Editing a nanobody against a helix-turn-helix protein

A lone lysine, set between an isoleucine and a leucine on a strand, carries the only charged side chain in this binding site. The rest is mainly a helix bearing a tyrosine and several nonpolar residues. The target is a helix-turn-helix domain-containing protein from Sphingomonadales, and the binder is a 123-residue nanobody.

Target sequence: MPPRSGHPLHEANLPEPISMRINDACRFTGISRSTLYLLIASGDIEIIKLGASTLVVTESLRRFVNEKRRRAS

Starting binder: QVQLVESGGGLVQAGGSLRLSCAASGSDFRLYTIGWYRQAPGKERELVAAILLDGSTGYADSVKGRFTISRDNAKNTVYLQMNSLKPEDTAVYYCNFRRVPELDKNSPREVYWGKGTPVTVSS

The two are predicted to dock like this:
Amino acid sequence: MPPRSGHPLHEANLPEPISMRINDACRFTGISRSTLYLLIASGDIEIIKLGASTLVVTESLRRFVNEKRRRAS
Amino acid sequence: QVQLVESGGGLVQAGGSLRLSCAASGSDFRLYTIGWYRQAPGKERELVAAILLDGSTGYADSVKGRFTISRDNAKNTVYLQMNSLKPEDTAVYYCNFRRVPELDKNSPREVYWGKGTPVTVSS
């Protein structure tokens, strides 16, 4: 089934998105929604507001995972 | 500038309930993510419950099913309903407000802490 938007670039060699919605962040990281909300509230995961939308900053997700690996050592 | 006042702490027997309140003044309550933290003597501060701008909530595993965070935007107040309390829940409880930046506006980074309200759960 072709992509709904017709984007030729939506899958293959695109860099990861700069930001994403919360459901996508859960899928991206494997972190539960409840845990993600705690991490947002603590500031470990960054969000931004754009109008009515809430977006998770992708770099903050990567940074969080990397820092967790360091602390576990 | 935001000021936060926690209340509702006290001494309660195991199995009992308490409702903590955190009243905010001086800013638009809707712009903050809110968390309840606790710190027992000799332990690190622990985030136990959070509520986001849209009312979505998250909980630490240690309190899930027993604690409920909620907010009343008209009163600029957040609540933590604590049921089935255990001695392990004994701590000073703090509320924390963290401002969410808005992409199309100058949004200062703001973090505020309350002074804490002590909770003691006796066995």
């Amino acid at each position: 089934m072709p992509p709904r938007s017709g984007h030729p670039l939506h899958e293959a060699n695109l860099p990861e998105p700069i930001s994403m919605r919360i459901n996508d962040a859960c899928r991206f990281t494997g972190i539960s929604r409840s845990t993600l909300y705690l991490l947002i509230a603590s500031g470990d995961i960054e969000i931004i507001k754009l109008g009515a939308s809430t977006l998770v900053v992708t770099e903050s997700l990567r940074r969080f995972v990397n820092e967790k690996r360091r602390r576990a050592s | 500038q935001v000021q936060l006042v926690e209340s509702g702490g006290g001494l309660v027997q195991a199995g009992g309930s308490l409702r903590l309140s955190c009243a905010a003044s001086g800013s638009d309550f809707r712009l903050y993510t809110i968390g309840w933290y606790r710190q027992a003597p000799g332990k690190e501060r622990e985030l136990v419950a959070a509520i986001l701008l849209d009312g979505s909530t998250g909980y630490a595993d240690s309190v899930k099913g027993r604690f409920t965070i909620s907010r009343d935007n008209a009163k600029n107040t957040v609540y933590l309903q604590m049921n089935s309390l255990k001695p392990e829940d004994t701590a000073v409880y703090y509320c924390n407000f963290r401002r969410v930046p808005e992409l199309d506006k100058n949004s200062p980074r703001e973090v505020y802490w309350g002074k804490g309200t002590p909770v003691t759960v006796s066995s």

All structures and outcomes here are computed predictions about the interface, not measurements. Numbering runs sequentially along each chain, without an antibody scheme. Target residues are marked as such, and all others belong to the binder.

At the start, the binder's CDR2 loop and framework residue L47 lie against the target helix, while CDR3 reaches from the end of that helix along the strand. Each mutant is built on and compared with the parent, the best design so far.

1. Problem: G58 in CDR2 grazes target S34, Y37 and L38. What effect does G58Y have on binding? Solution: A very unfavourable one, as predicted binding suffers greatly. The binder can no longer be placed with confidence. Glycine has no side chain, so there may be no room for a ring this close to the helix.

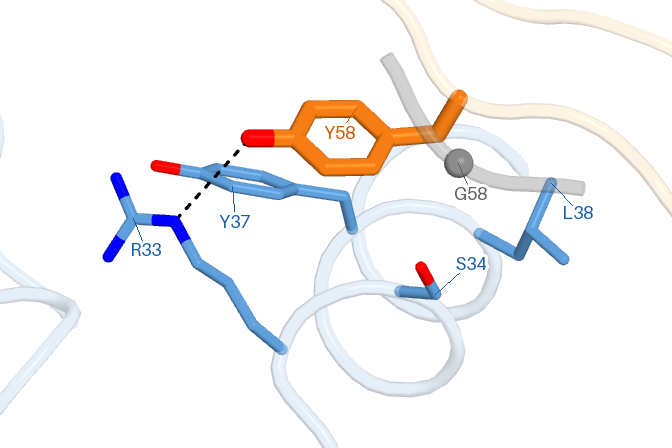
G58Y beside target S34, Y37 and L38, with the old residue in gray, the new in orange and target residues in blue. Each close-up shows one of several predicted models, with close polar atoms joined by dashes; some don't hold up in repeat predictions, and the text doesn't count them.

2. Problem: A50 rests on target L38, and L52 on target Y37 and I40. L103 contacts target I48 and L50 and shares a backbone hydrogen bond with target K49. How does A50V/L52Y/L103W compare with the parent? Solution: It is predicted to underperform badly, and no reliable arrangement emerges. All three side chains grow, which suggests crowding, but none can be blamed individually.

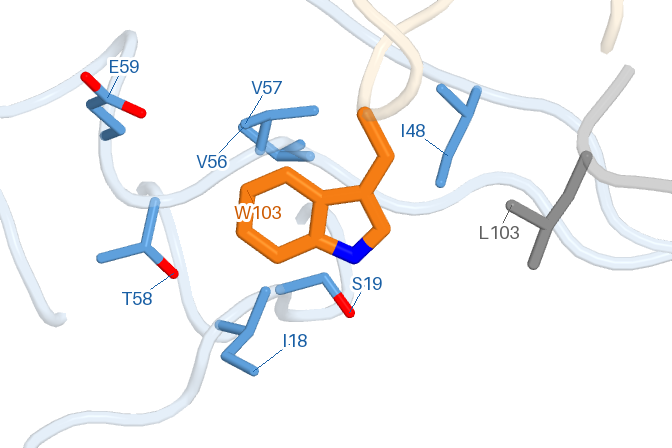
L103W, with the mutant laid onto the parent's pose, near target I48, V56 and V57.

3. Problem: S56 in CDR2 lies against target Y37. Is S56V going to bind worse? Solution: No, it is expected to bind about equally, and the parent stays. V56 meets the same ring, so the serine hydroxyl seems dispensable and a little more nonpolar surface seems to add nothing.

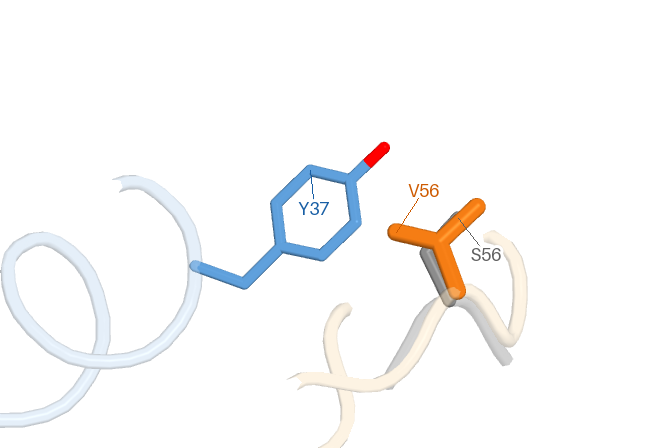
S56V next to target Y37.

4. Problem: L53 contacts target K49, and S56 target Y37. R98 hydrogen-bonds to the backbone of target A41 and S42 and leans on target S42 and G43. Is L53F/S56Y/R98Y neutral? Solution: No, it is predicted to be severely detrimental. F53 adds target I47, Y56 keeps target Y37 and T33 reaches target A41. However, Y98 only skims the helix end, A50 loses target L38 and V100 loses target I48. The missing arginine hydrogen bonds are a plausible cause, though the edits are not separated.

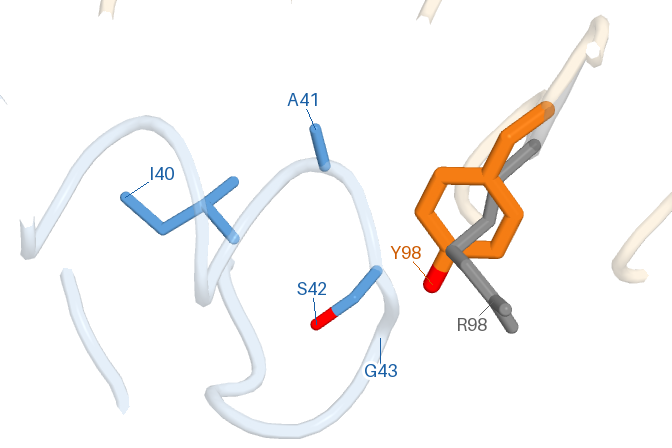
R98Y beside target I40, A41, S42 and G43.

5. Problem: L52 sits against target Y37 and I40. T57 and G58 both brush target S34 and Y37, and G58 also target L38. What does L52M/T57I/G58S do to the interaction? Solution: It loosens the modelled interaction drastically. No trustworthy placement remains from which to read contacts. Added bulk at 57 and 58 could unseat CDR2, but each edit's share is unknown.

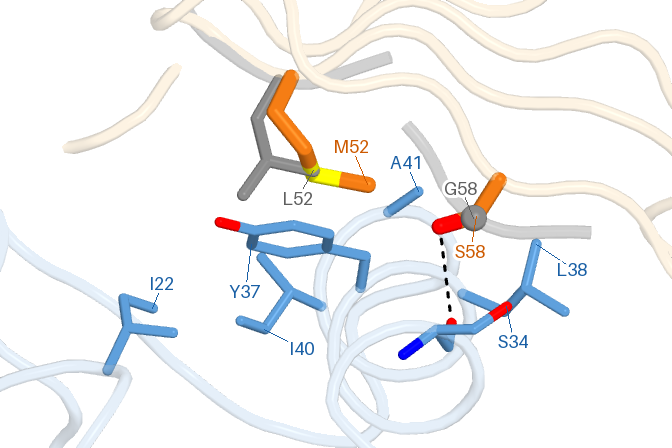
L52M and G58S with target S34, Y37, L38 and I40.

6. Problem: G58 lies just within reach of target S34, Y37 and L38. After G58D, does binding go down? Solution: Yes, predicted binding falls steeply, and the binder's position becomes uncertain. Aspartate is much smaller than tyrosine, so the space may be very tight. Burying a charge beside target L38 could add to the cost.

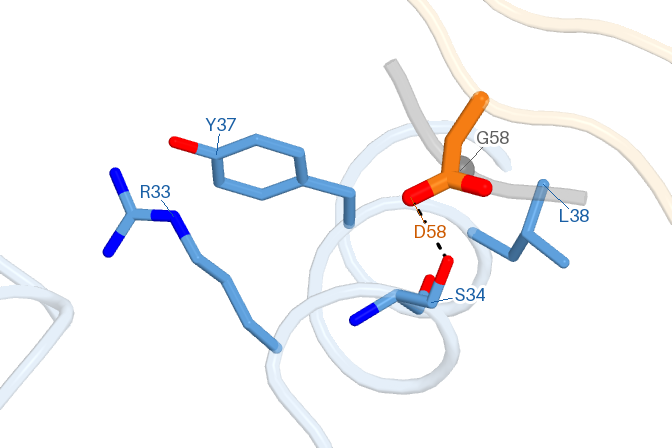
G58D near target R33, S34, Y37 and L38.

7. Problem: T57 in CDR2 makes only glancing contact with target S34 and Y37. What is the effect of T57S? Solution: Favourable, as predicted binding improves, and this mutant becomes the parent. S57 merely brushes target Y37, so the contacts do not explain the gain. Removing threonine's branching methyl group may let the loop settle more easily.

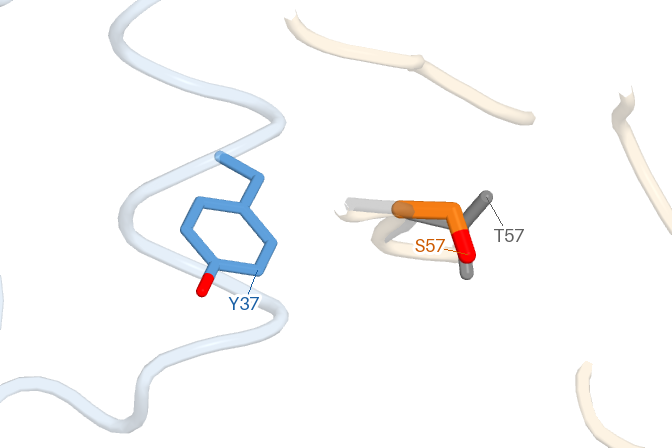
T57S alongside target Y37.

8. Problem: L31 in CDR1 rests on target K49, V100 contacts target I47, I48 and K49, and E102 grazes target K49. How does L31R/V100I/E102M fare against the parent? Solution: It is predicted to underperform. R31 has no stable contact and I100 keeps only target I47 and K49. M102 settles against target K49, T33 against target A41 and R98 against target S42. Adding a positive charge and removing a negative one near the lysine may be the cost.

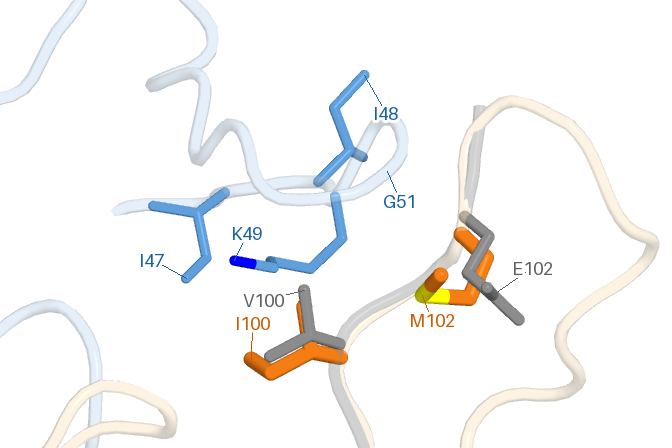
V100I and E102M by target I47, I48 and K49.

9. Problem: L53 leans on target K49. L103 contacts target I48 and L50, and its backbone bonds to that of target K49. Will L53D/L103A bind worse? Solution: No, it is expected to bind better, and both edits carry forward. D53 keeps its contact with target K49 and adds a salt bridge. A103 retains the backbone bond and target L50, while T33 gains target A41. Charge pairing is an attractive explanation, although the smaller residue at 103 may also contribute.

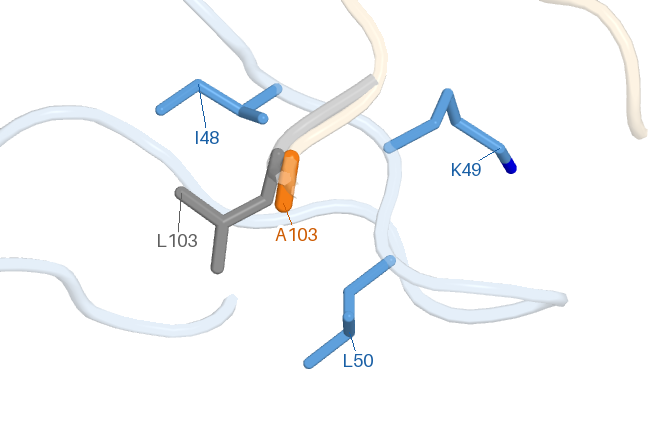
L103A beside target I48, K49 and L50.

10. Problem: T33 in CDR1 touches target A41, while E110 in CDR3 has no lasting target contact. Is T33I/E110D a neutral change? Solution: Yes, it is predicted to be neutral, so the parent stays. I33 reaches target I47 as well as A41, D110 remains uninvolved, and V100 loses target I48. The gain and loss may cancel.

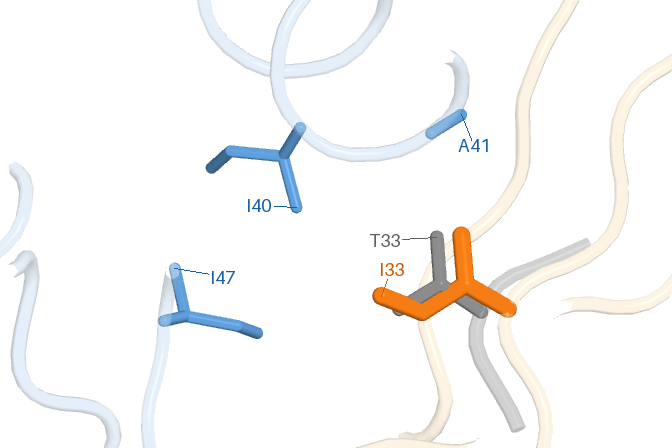
T33I with target I40, A41 and I47.

11. Problem: In this parent, L52 rests against target Y37. What does L52M do to the interaction? Solution: Nothing notable. The modelled interaction holds, and the edit is not kept. M52 spans target Y37 and I40, while V100 loses target I48. Flexible, nonpolar methionine appears to be a fair substitute for leucine on this helix face.

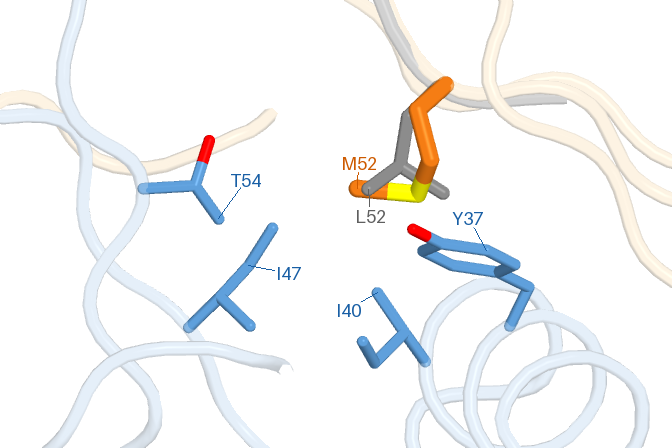
L52M near target Y37, I40 and I47.

12. Problem: L52 contacts target Y37, and S57 skims target S34 and Y37. R98 bonds to the backbone of target A41 and S42 and lies against target G43. Does binding drop after L52V/S57F/R98K? Solution: Yes, predicted binding drops sharply. V52 and F57 keep similar contacts, L47 gains target S42 and S56 hydrogen-bonds to target Y37, but K98 only grazes the helix end. Lysine keeps the charge without arginine's broad array of hydrogen-bond donors, which may matter here, though the other edits could share the blame.

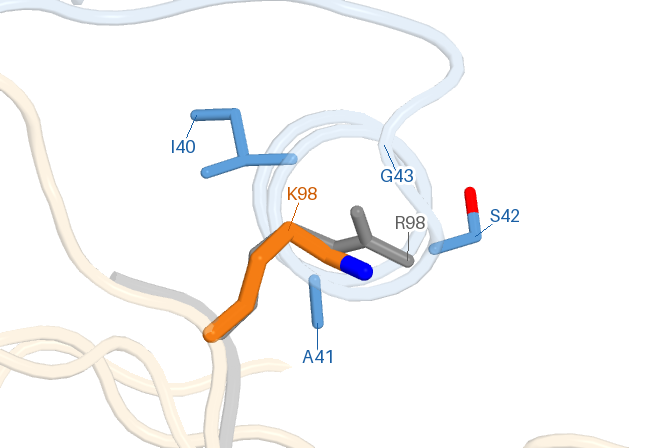
R98K next to target A41, S42 and G43.

13. Problem: I34 in CDR1 brushes target A41, L52 rests on target Y37, and V100 meets target I47, I48 and K49. What effect does I34M/L52M/V100I have? Solution: A favourable one. Computed binding improves, and all three edits enter the parent. M34 makes no stable target contact, M52 adds target I40, and I100 lies on target I47 and K49. L47 gains target S42, and D53 keeps only its salt bridge to target K49. Since L52M alone is neutral, the gain probably needs one or both other edits, but the contacts do not say which.

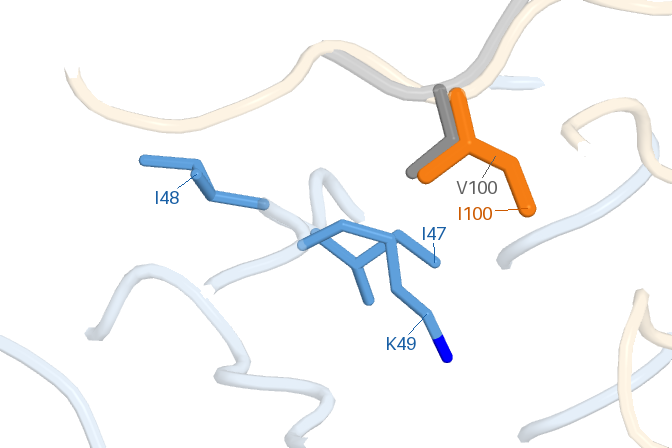
V100I beside target I47, I48 and K49.

14. Problem: R98 bonds to the backbone of target A41 and S42 and touches target G43. P101 and A103 both make backbone hydrogen bonds with target K49, and A103 contacts target L50. How does R98Y/P101E/A103T compare with the parent? Solution: It is predicted to fall far short. Y98 and L47 contact target A41, but the arginine's bonds vanish and neither E101 nor T103 stays on the target. T33 loses target A41, A50 target L38 and I100 target K49. CDR3 seems to lose its anchors on helix and strand together.

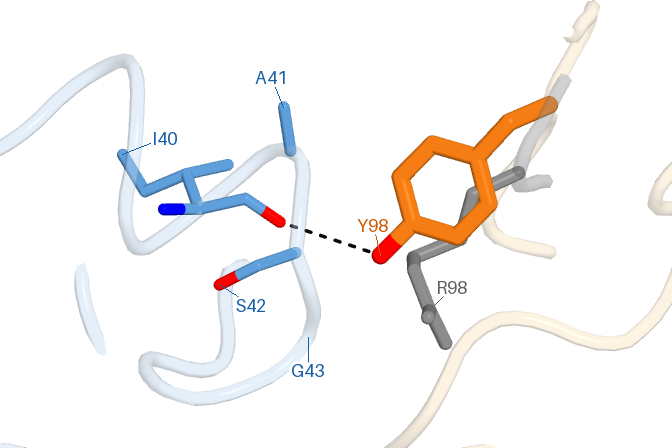
R98Y near target I40, A41, S42 and G43.

15. Problem: I100 in CDR3 sits against target I47 and K49. Is I100F going to bind worse? Solution: Yes, it is expected to bind worse. F100 touches the same residues and P101 gains target I47, so lost contacts are not the explanation. A rigid ring may fit this part of the strand less well than a compact, branched side chain.

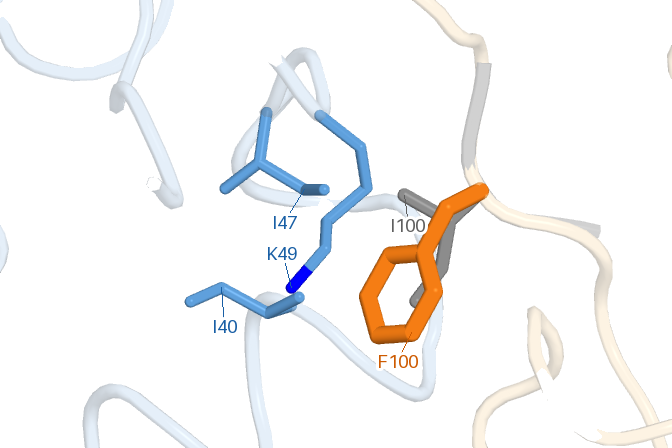
I100F with target I40, I47 and K49.

16. Problem: L31 leans on target K49, D53 forms a salt bridge with it, and G58 skims target S34, Y37 and L38. Is L31F/D53N/G58T neutral for binding? Solution: No, it is predicted to be highly detrimental, and the complex has no dependable geometry. Asparagine cannot form the salt bridge, and threonine adds bulk at 58. Either could be responsible, as could the ring at 31.

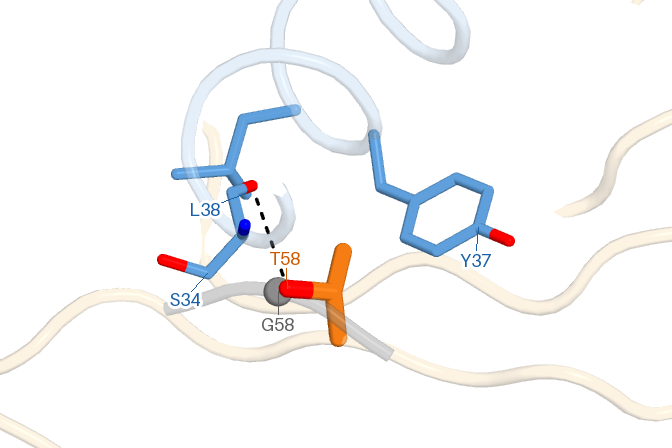
G58T beside target S34, Y37 and L38.

17. Problem: G58 lightly touches target S34, Y37 and L38. What does G58S alone do to the interaction? Solution: It loosens the predicted interaction, and the parent stays. S58 contacts target S34 and L38 and hydrogen-bonds to the backbone of target S34. In exchange, Y59 loses its backbone hydrogen bond to target S34, A50 loses target L38 and L47 loses target S42. Even a small side chain appears to lift its neighbours off the helix.

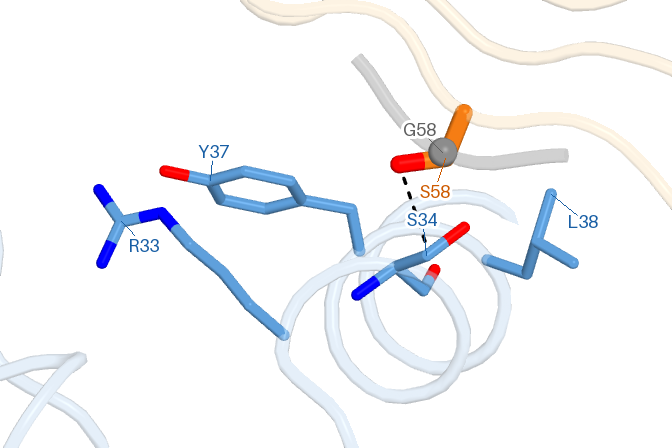
G58S among target R33, S34, Y37 and L38.

The best design overall is mutant 13, which carries I34M/L52M/L53D/T57S/V100I/L103A. It is predicted to bind far better than the starting binder, and its interface is modelled with confidence.

Final binder: QVQLVESGGGLVQAGGSLRLSCAASGSDFRLYTMGWYRQAPGKERELVAAIMDDGSSGYADSVKGRFTISRDNAKNTVYLQMNSLKPEDTAVYYCNFRRIPEADKNSPREVYWGKGTPVTVSS

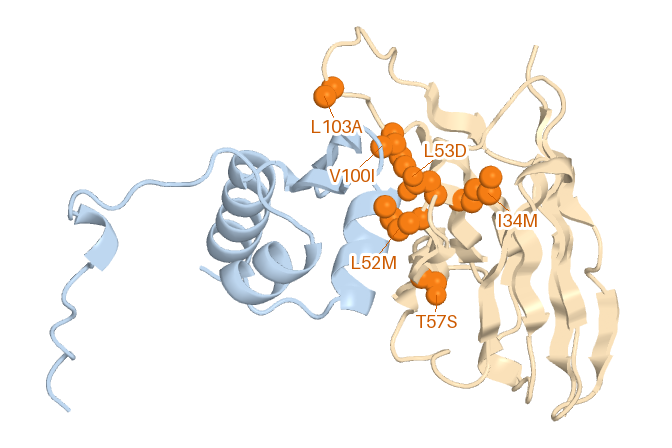
The whole final complex, with the target in pale blue, the binder in pale orange and side chains that differ from the start as orange spheres.

Along the target helix, the predictions favour a close fit. Glycine at 58 appears to let Y59 bond to target S34 while L47 and A50 cover target L38. Leucine or methionine suits 52, against target Y37 and I40. Serine or valine serves at 56, and serine is preferred to threonine at 57. At the helix end they favour arginine at 98, bonded to the backbone of target A41 and S42. Every mutant replacing it fares far worse, although each carries other edits too.

Along the strand, the favoured design surrounds target K49 with an acidic side chain at 53, aliphatic ones at 31 and 100, and backbone hydrogen bonds from P101 and A103. The support for D53 and for a small residue at 103 comes from the two together. The predictions argue against a side chain at 58 or an aromatic ring at 100 and, less directly, against more positive charge near target K49, enlarging 50, 52 and 103 at once, or disturbing the hydrogen bonds that anchor CDR3.